# Side-chain edits to a minibinder against DsrE

The target is the bacterial sulfur reduction protein DsrE.

Target sequence: MVKVQEPVKESFVILCASGFDHVARAKSALMFAALAAAAEYHTVVYCIQQGVDIMVRGAIQEYEKEHPSKPSLSQRLKEALDEGVEILCCSQTMENKGLTEEDLIEGARVSGAMTLIDITVDAKGVLCF

Starting binder sequence: QSRAERIERIIKSNPEQKELLELFVKMLELLKKSGSGKPPVFTVDADDDDDDDDEFIARFLKQMIKALES

Computed backbone of the complex, before any changes:
């Protein structure tokens, strides 16, 4: 059997605390994440606070019925996911909001606070939105 | 698609933020070359609002680029 060994990528973290309370900032978080991933960083968007709300299944679509915009938040999210951005949602925030992993979009996962510490210690850069 | 093509596509789909995104790409390139010690960490101003988060971010990126080039 031949082993295929892929090169280790540097990582970049986007901490996203903004959601429907500050959509322009949430869009920027996803835009920078997509660009870091396109630049071949292993890129993580870690969502806390209101940032978790935009990862709830159907939530962006419901928001956009009342708030059409260009570029849309759904477009930013799709671009980030298409570039391979990994999306993590803080487990404490999820618990406080009464959410479970089944409530999240595909492409998002629940993660604990120690994971945030571990990924930021290893990251080449961290941007907070 | 190549790395350069993916970057260009994202920048072109965001024409009003082109200069900001070009600064971010420049910082990312310098950061890869750096191999230096502690990575930069910064926070976008989380409050307010209205105004131009892009100017705030651009200022941080210019400062980071300057530090990485020195």
């Amino acid at each position: 059997m031949v082993k295929v060994q892929e090169p280790v990528k540097e990582s970049f973290v986007i901490l996203c605390a903004s959601g429907f309370d500050h959509v322009a900032r949430a869009k920027s978080a996803l835009m920078f994440a997509a660009l870091a991933a396109a630049a071949e960083y292993h890129t993580v968007v870690y969502c806390i606070q209101q940032g978790v709300d935009i990862m709830v299944r159907g939530a962006i679509q419901e928001y956009e019925k009342e708030h059409p915009s260009k570029p849309s938040l759904s477009q930013r999210l799709k671009e980030a996911l298409d570039e391979g951005v990994e999306i993590l949602c803080c487990s404490q925030t999820m618990e406080n909001k009464g959410l479970t992993e089944e409530d999240l979009i595909e492409g998002a996962r629940v993660s604990g606070a120690m994971t945030l510490i571990d990924i930021t210690v290893d990251a080449k850069g961290v941007l907070c939105f | 698609q190549s790395r350069a093509e993916r970057i260009e596509r994202i920048i072109k789909s965001n024409p009003e933020q082109k200069e900001l995104l070009e600064l971010f790409v420049k910082m990312l390139e310098l950061l890869k070359k750096s191999g230096s010690g502690k990575p930069p960490v910064f926070t976008v101003d989380a409050d307010d609002d209205d105004d131009d988060d892009d100017e705030f971010i651009a200022r941080f990126l210019k400062q980071m680029i300057k530090a990485l080039e020195s």

All structures and binding outcomes described here are computed predictions, and none has been measured experimentally.

## Step 1. L21M and L31V

Should L21M and L31V be made together, recognition of the target is predicted to continue essentially unaltered. Both positions lie in the binder's second helix. Methionine at 21 still meets target M31 and L35 but gives up F32, while the shorter valine at 31 stays against target K124, losing its backbone hydrogen bond there and its contact with F12.

New hydrogen bonds, from binder Q17 to target R76 and from the backbone of binder G35 to target K124, may offset these losses. The starting design remains the baseline.

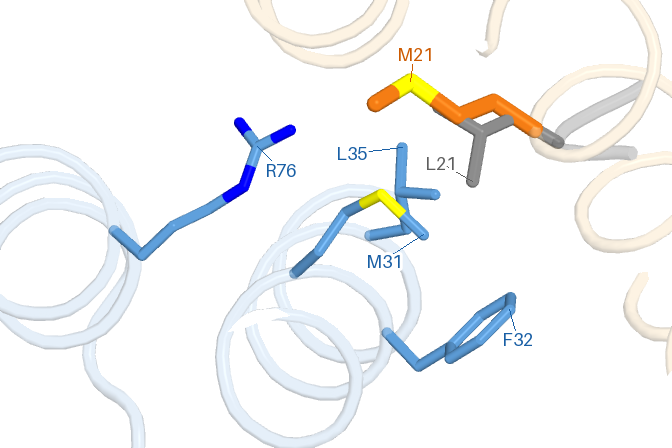
L21M is shown with target M31, F32, L35 and R76, with the old side chain in gray, the new one in orange and the target's residues in blue. These views use one predicted model apiece and draw its polar contacts as dashes; the text counts only contacts that most of the models share.

## Step 2. R3A

According to the prediction, R3A makes the binder no better or worse at holding the target. Near the start of the first helix, R3 lies against target A39 and E40 and hydrogen bonds to the A39 backbone. Alanine retains only the E40 contact, which suggests that the arginine's other interactions contribute little. The edit is not kept.

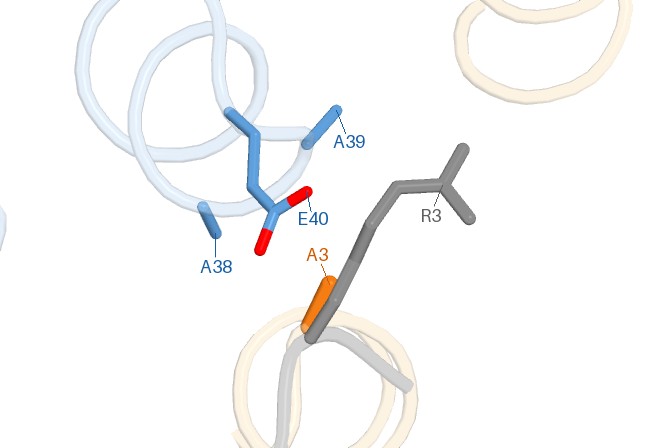
R3A is shown with target A38, A39 and E40.

## Step 3. R6Y and L28V

The variant carrying R6Y and L28V shows greatly reduced predicted binding. In the baseline, R6 of the first helix forms a salt bridge with target E83, and L28 of the second helix sits among target F12, A36 and Y41.

The variant cannot be placed reliably on the target, so its contacts are unknown. Tyrosine removes a positive charge and valine shortens a hydrophobic side chain, and either could be responsible. Both edits are discarded.

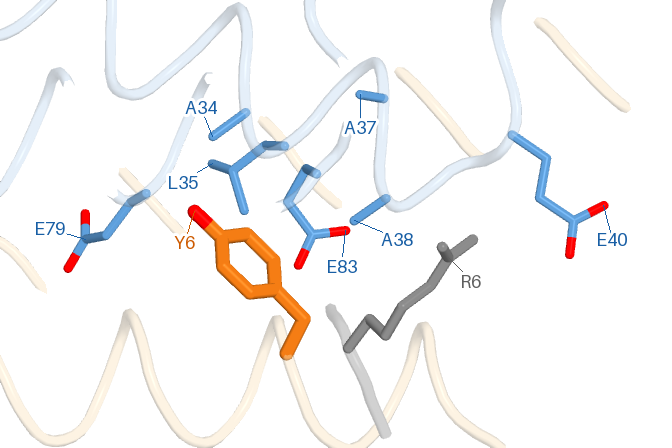
R6Y is shown with nearby target residues, including A38, E79 and E83.

## Step 4. L31Q and V41L

According to the prediction, the variant with L31Q and V41L binds the target far worse than the baseline. Glutamine at 31 hydrogen bonds to the backbone of target K124 but loses the leucine's packing against F12 and K124. On the binder's strand, leucine at 41 makes fuller contact with target V126, which valine only grazes.

Losing F12 is unlikely to be the whole explanation, since valine at 31 also loses it in step 1. A polar amide may be unwelcome at this site, or leucine may suit the strand less well than valine does. The baseline stands.

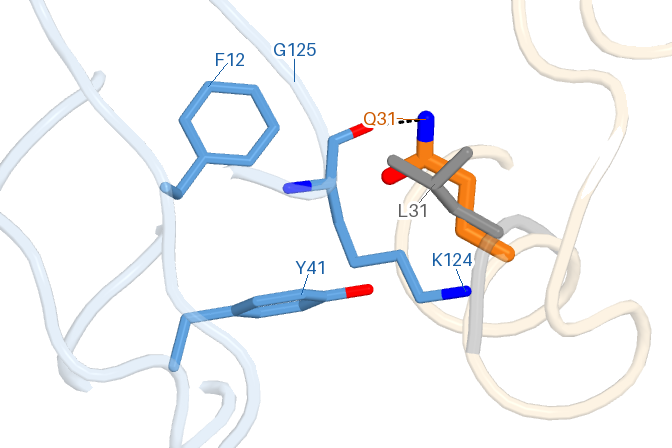
L31Q is shown with target F12, Y41, K124 and G125.

## Step 5. T43D and A46R

With T43D and A46R, the binder is predicted to engage the target less strongly than the baseline does. Strand position 43 keeps its contact with target C128, and loop position 46 still only brushes target R25. Binder D45 exchanges its backbone hydrogen bond to R25 for a salt bridge.

These contacts do not clearly explain the decline. Aspartate's low preference for strands, or a positive charge brought near target R25, might contribute. Neither edit is retained.

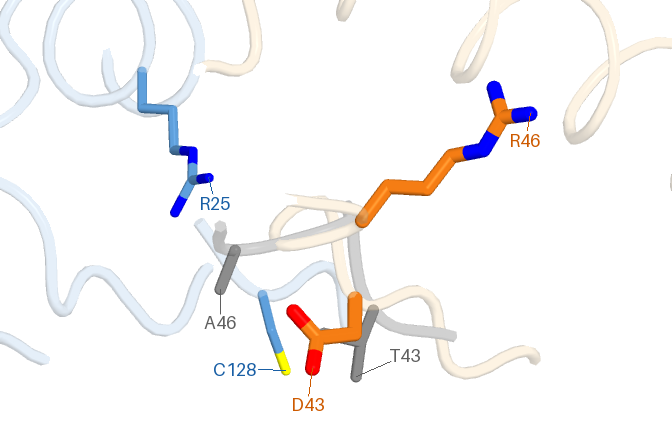
T43D and A46R are shown with target R25 and C128.

## Step 6. I10V and V44A

Should I10V and V44A be made, recognition of the target is expected to stay about the same. In the first helix, valine at 10 reaches target A34, L35 and E83, as isoleucine does. Just past the strand, alanine at 44 loses target F129 and touches R25, while its backbone remains hydrogen bonded to that of C128.

Main-chain pairing does not require a particular side chain, which may explain the tolerance at 44. The baseline is unchanged.

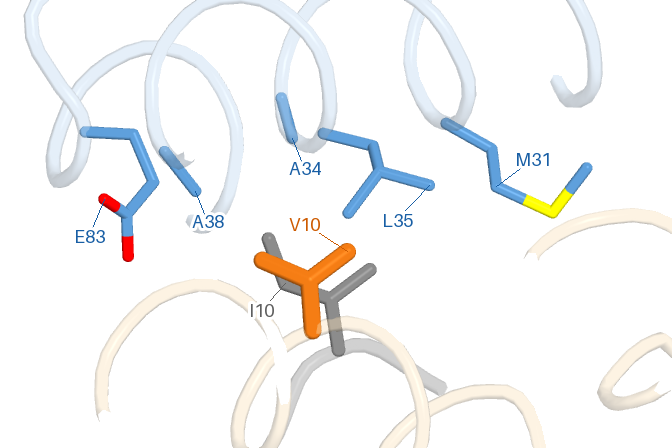
I10V is shown with target M31, A34, L35, A38 and E83.

## Step 7. R3Y and I57V

According to the prediction, R3Y with I57V makes the binder much worse at holding the target. In the baseline, R3 meets target A39 and E40, and I57 of the third helix rests on target F32. No dependable arrangement of the edited complex emerges.

Step 2 argues that losing the arginine is not itself the problem. The bulk of tyrosine, or poorer coverage of target F32 by the smaller valine, could be, but the two cannot be separated. Both edits are dropped.

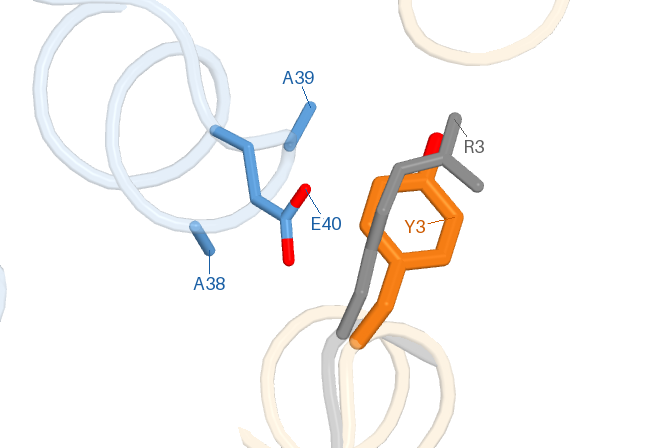
R3Y is shown with target A38, A39 and E40.

## Step 8. D45N

The D45N variant shows essentially unchanged predicted binding. This loop residue hydrogen bonds to target R25 through its backbone, and asparagine preserves the bond. The negative charge at 45 therefore appears dispensable, even with an arginine nearby. The baseline keeps its aspartate.

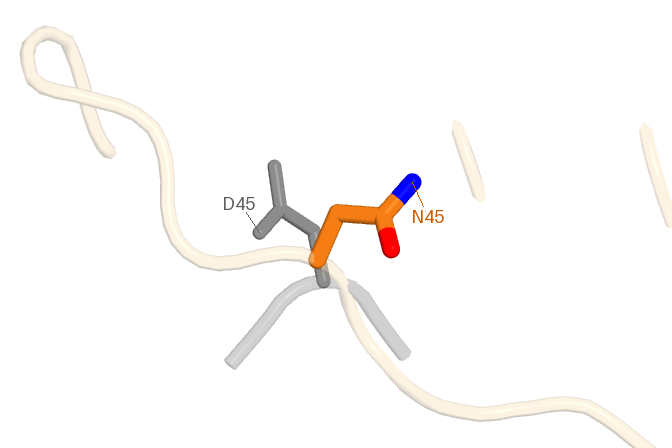
D45N is shown alone, with no target residue close enough to be drawn.

## Step 9. R6D

According to the prediction, the R6D variant binds the target worse than the baseline. The salt bridge to target E83 and the contact with A38 disappear, and the new carboxylate lies close to the similarly charged E83. Binder F24 also loses contact with target A36.

Because the edit is made alone, the decline can be assigned to position 6, most plausibly through the replacement of attraction with repulsion. Arginine stays in the baseline.

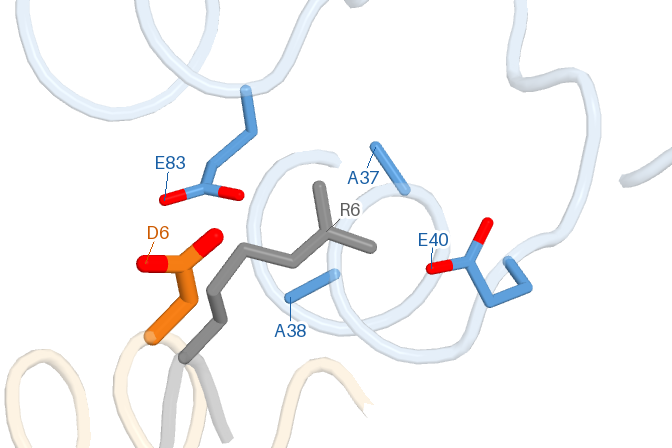
R6D is shown with target A37, A38, E40 and E83.

## Step 10. L28F and G35Y

With L28F and G35Y, the binder is predicted to engage the target far less strongly than the baseline does. Binder L28 ordinarily fits among target F12, A36 and Y41, whereas G35, in the loop after the second helix, only skims target K124.

The variant's placement is too uncertain to yield contacts. Phenylalanine may be too large for the leucine's site, or the loop may need a backbone conformation that glycine adopts more easily than tyrosine. Neither edit is carried forward.

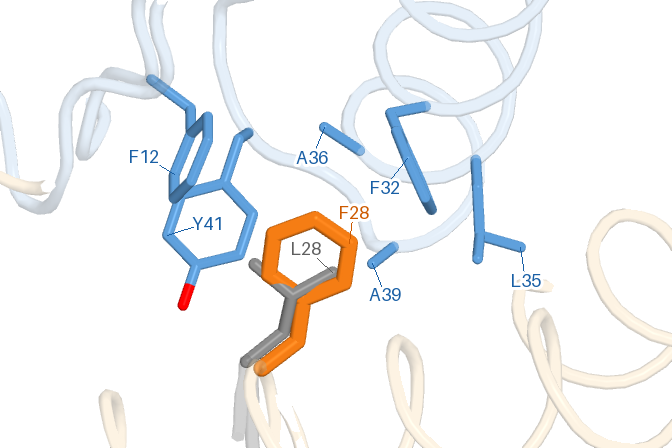
L28F is shown with nearby target residues, including F12, A36 and Y41.

## Step 11. L21P

Should L21P be made, recognition of the target is predicted to deteriorate. Leucine at 21 spans target M31, F32 and L35, but proline reaches only M31. Proline also lacks the amide hydrogen needed for regular helical bonding, so it may distort the second helix as well as cover less hydrophobic surface.

The changes extend to the first helix, where binder R9 loses its salt bridge to target E83 and binder I7 loses target L35. The edit is rejected.

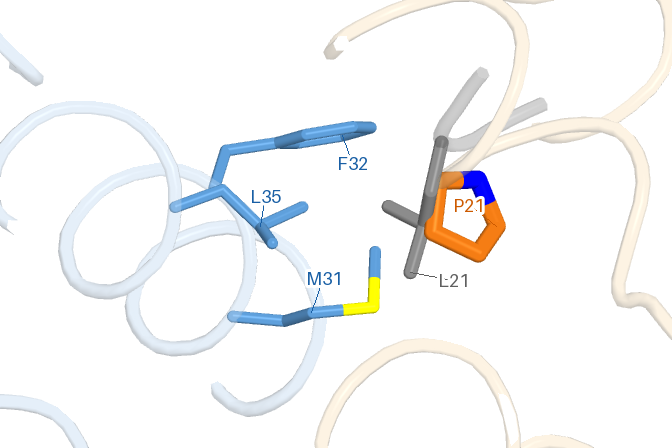
L21P is shown with target M31, F32 and L35.

## Step 12. I10V and P39K

According to the prediction, I10V with P39K makes the binder better at holding the target. Valine at 10 retains target A34, L35 and E83 and adds E79. In the loop before the strand, proline at 39 simply rests against target K124, whereas lysine hydrogen bonds to the backbone of T120, V121 and A123. Binder R6 gains a hydrogen bond to the backbone of target E83, although binder L31 and K32 lose backbone bonds to target K124 and Y41, respectively.

The lysine reaches the end of a target helix, where exposed carbonyl groups generally suit a positive hydrogen bond donor. This chemistry, and the lack of a gain with I10V in step 6, make P39K a plausible contributor, but neither edit is tested alone. Both enter the new baseline.

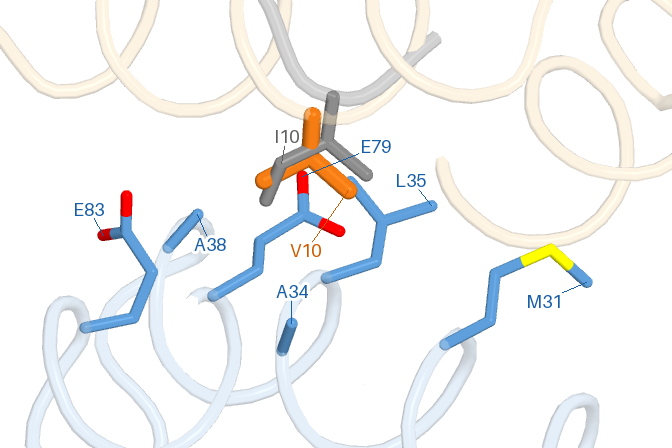
I10V is shown with nearby target residues, including A34, L35, E79 and E83.

## Step 13. R3E and R6F

The variant carrying R3E and R6F shows sharply reduced predicted binding. Glutamate at 3 touches target A38 and A39 in place of A39 and E40. Phenylalanine at 6 spreads over target A34, L35, A38, E79 and E83, but cannot reproduce the arginine's salt bridge to E83 or its hydrogen bonds to the backbone of A37 and E83.

Broader packing may be a poor substitute for those polar interactions, although an added negative charge near target E40 could also contribute. The baseline from step 12 stands.

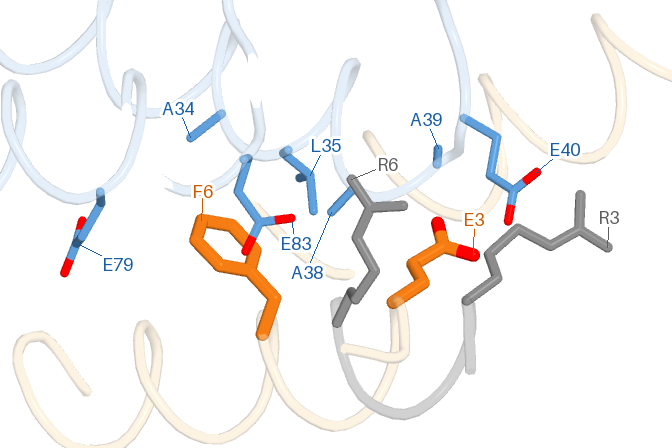
R6F and R3E are shown with nearby target residues, including A38, A39, E40 and E83.

## Step 14. I57L

The I57L variant is predicted to engage the target more strongly than the baseline does. Both side chains lie against target F32. Elsewhere, binder L31 and K32 recover their backbone hydrogen bonds to target K124 and Y41, while binder F42 loses its packing against target L127 and F129.

The contacts offer no simple explanation. Leucine favors helices more than isoleucine does, and its different branching may fit the aromatic ring better. I57L joins I10V and P39K in the baseline.

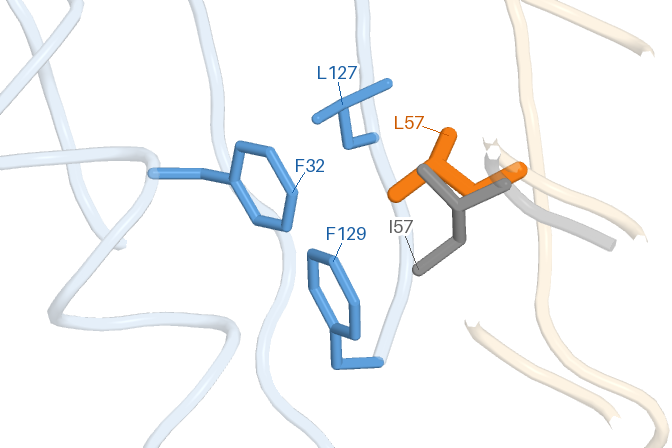
I57L is shown with target F32, L127 and F129.

## Step 15. R6L and K32L

Should R6L and K32L be made, recognition of the target is expected to deteriorate severely. Leucine at 6 touches target A34, L35 and E83 without any of the arginine's polar bonds, and binder R9 also loses its salt bridge to E83. In the second helix, leucine at 32 keeps target Y41 and adds target E10, but gives up the hydrogen bond to the A39 backbone.

The loss of charge pairing around target E83 is a likely cause, consistent with every earlier replacement of binder R6, though K32L may share responsibility. Neither edit is kept.

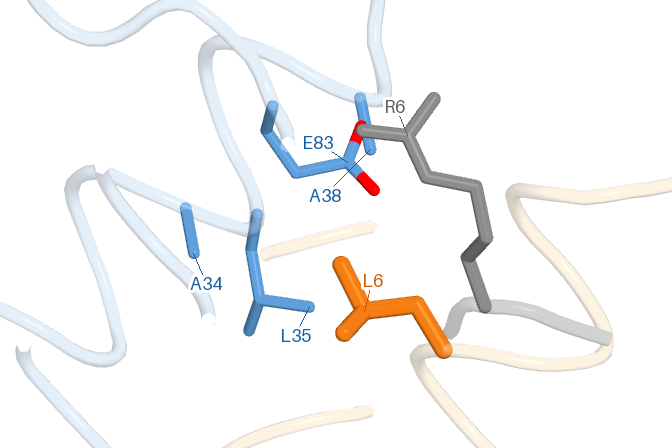
R6L is shown with target A34, L35, A38 and E83, with the old binder laid onto the new pose.

## Step 16. R3A

According to the prediction, R3A leaves the updated binder no better or worse at holding the target. As in step 2, alanine keeps target E40 and loses A39. The same result in two backgrounds strengthens the inference that position 3 needs neither a long side chain nor a positive charge. The baseline is retained.

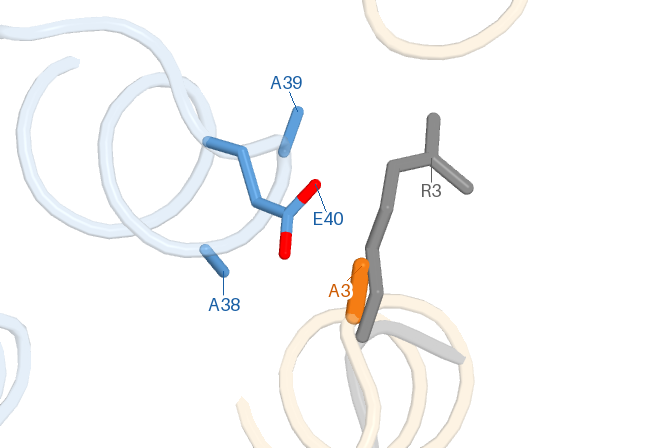
R3A is shown beside target A38, A39 and E40.

## Step 17. T43V

The T43V variant shows about the same predicted binding as the baseline. Valine replaces the threonine hydroxyl with a methyl group and preserves the contact with target C128. Both residues are β-branched and well suited to strands, so shape may matter more here than the hydroxyl does. The edit is not adopted.

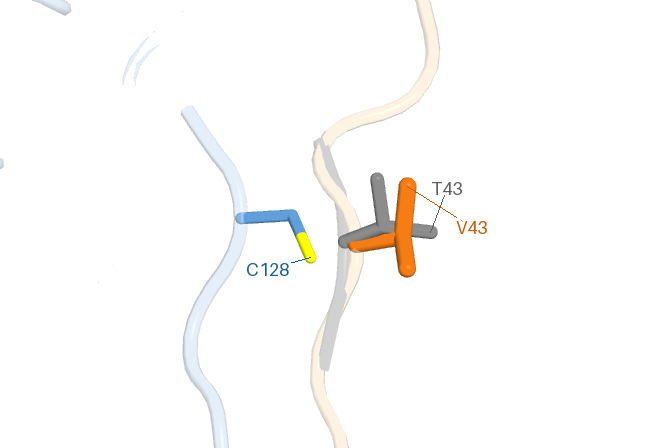
T43V is shown with target C128.

## Step 18. S13R and K32A

According to the prediction, the variant with S13R and K32A binds the target much as the baseline does. In the first helix, arginine at 13 trades the serine's hydrogen bonds to target R76 and E79 for simple contact with E79. Alanine at 32 loses the bond to the backbone of target A39 and the packing against Y41, but its own backbone still bonds to Y41.

Neither original side chain appears essential, and the new arginine forms no salt bridge despite lying beside a glutamate. The baseline stays as it is.

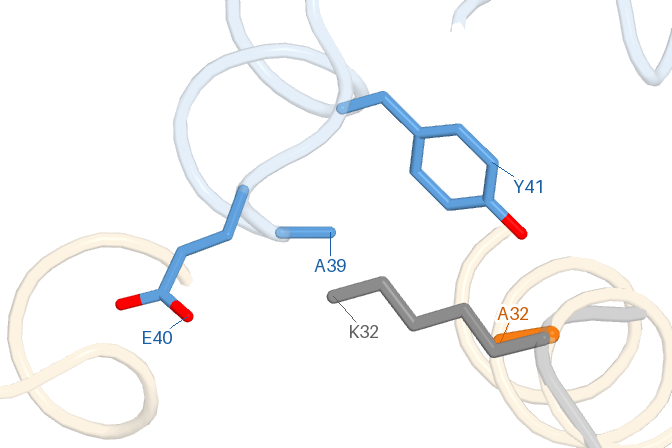
K32A is shown with target A39, E40 and Y41.

## Step 19. I7V and K32A

With I7V and K32A, the binder is predicted to engage the target about as strongly as the baseline does. Valine at 7 preserves the first helix's contacts with target L35, A38 and A39, and alanine at 32 again keeps only its backbone bond to target Y41.

This repeated tolerance suggests that losing the lysine does not explain step 15, although leucine at 32 could carry a cost of its own. Neither edit is carried forward.

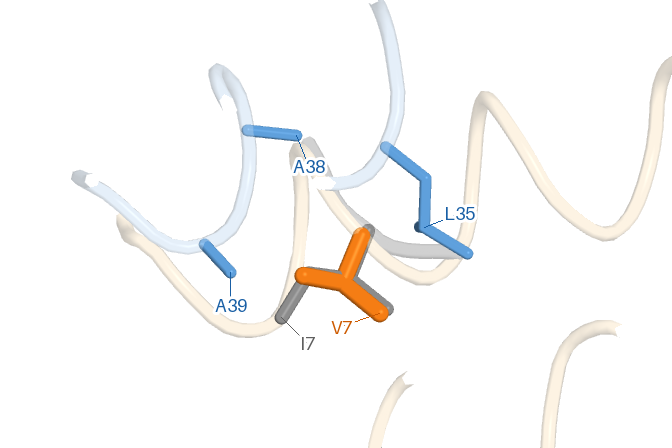
I7V is shown with target L35, A38 and A39.

## The resulting design

The best design is the baseline established in step 14, which carries I10V, P39K and I57L. Its predicted binding is far better than that of the starting design, and its interface is modelled with confidence.

Final binder sequence: QSRAERIERVIKSNPEQKELLELFVKMLELLKKSGSGKKPVFTVDADDDDDDDDEFLARFLKQMIKALES

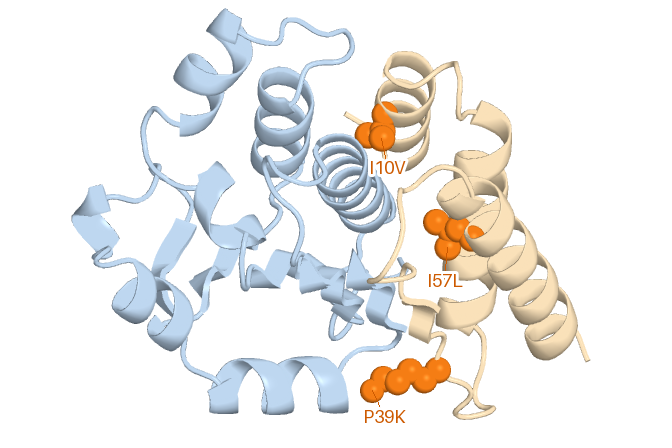
The whole final complex is shown with the target in pale blue, the binder in pale orange and the side chains that differ from the start as orange spheres.

## What DsrE wants from a binder

The predictions favor hydrophobic coverage of the target helix bearing M31, F32, L35 and A36, together with neighboring F12. Binder positions 7, 10, 21, 24, 28 and 57 supply much of it, although F24 is never edited. Valine appears sufficient at 7 and 10, while leucine is preferred to proline at 21 and to isoleucine at 57. Leucine is also the safest choice at 28, and a nonpolar residue at 31, though that evidence comes from paired edits.

Around this core, the favored designs place arginine at 6 against target E83, supported by binder R9, and lysine at 39 against the backbone of target T120, V121 and A123. They also preserve the main-chain pairing of binder positions 40, 42 and 44 with target V126 and C128, with threonine or valine at 43. The charges at binder positions 3, 32 and 45 appear dispensable.

The predictions argue most directly against aspartate at 6 and proline at 21. Paired edits add caution against hydrophobic replacements for R6, resizing L28, shortening the side chain at 57 and putting a bulky residue in place of G35.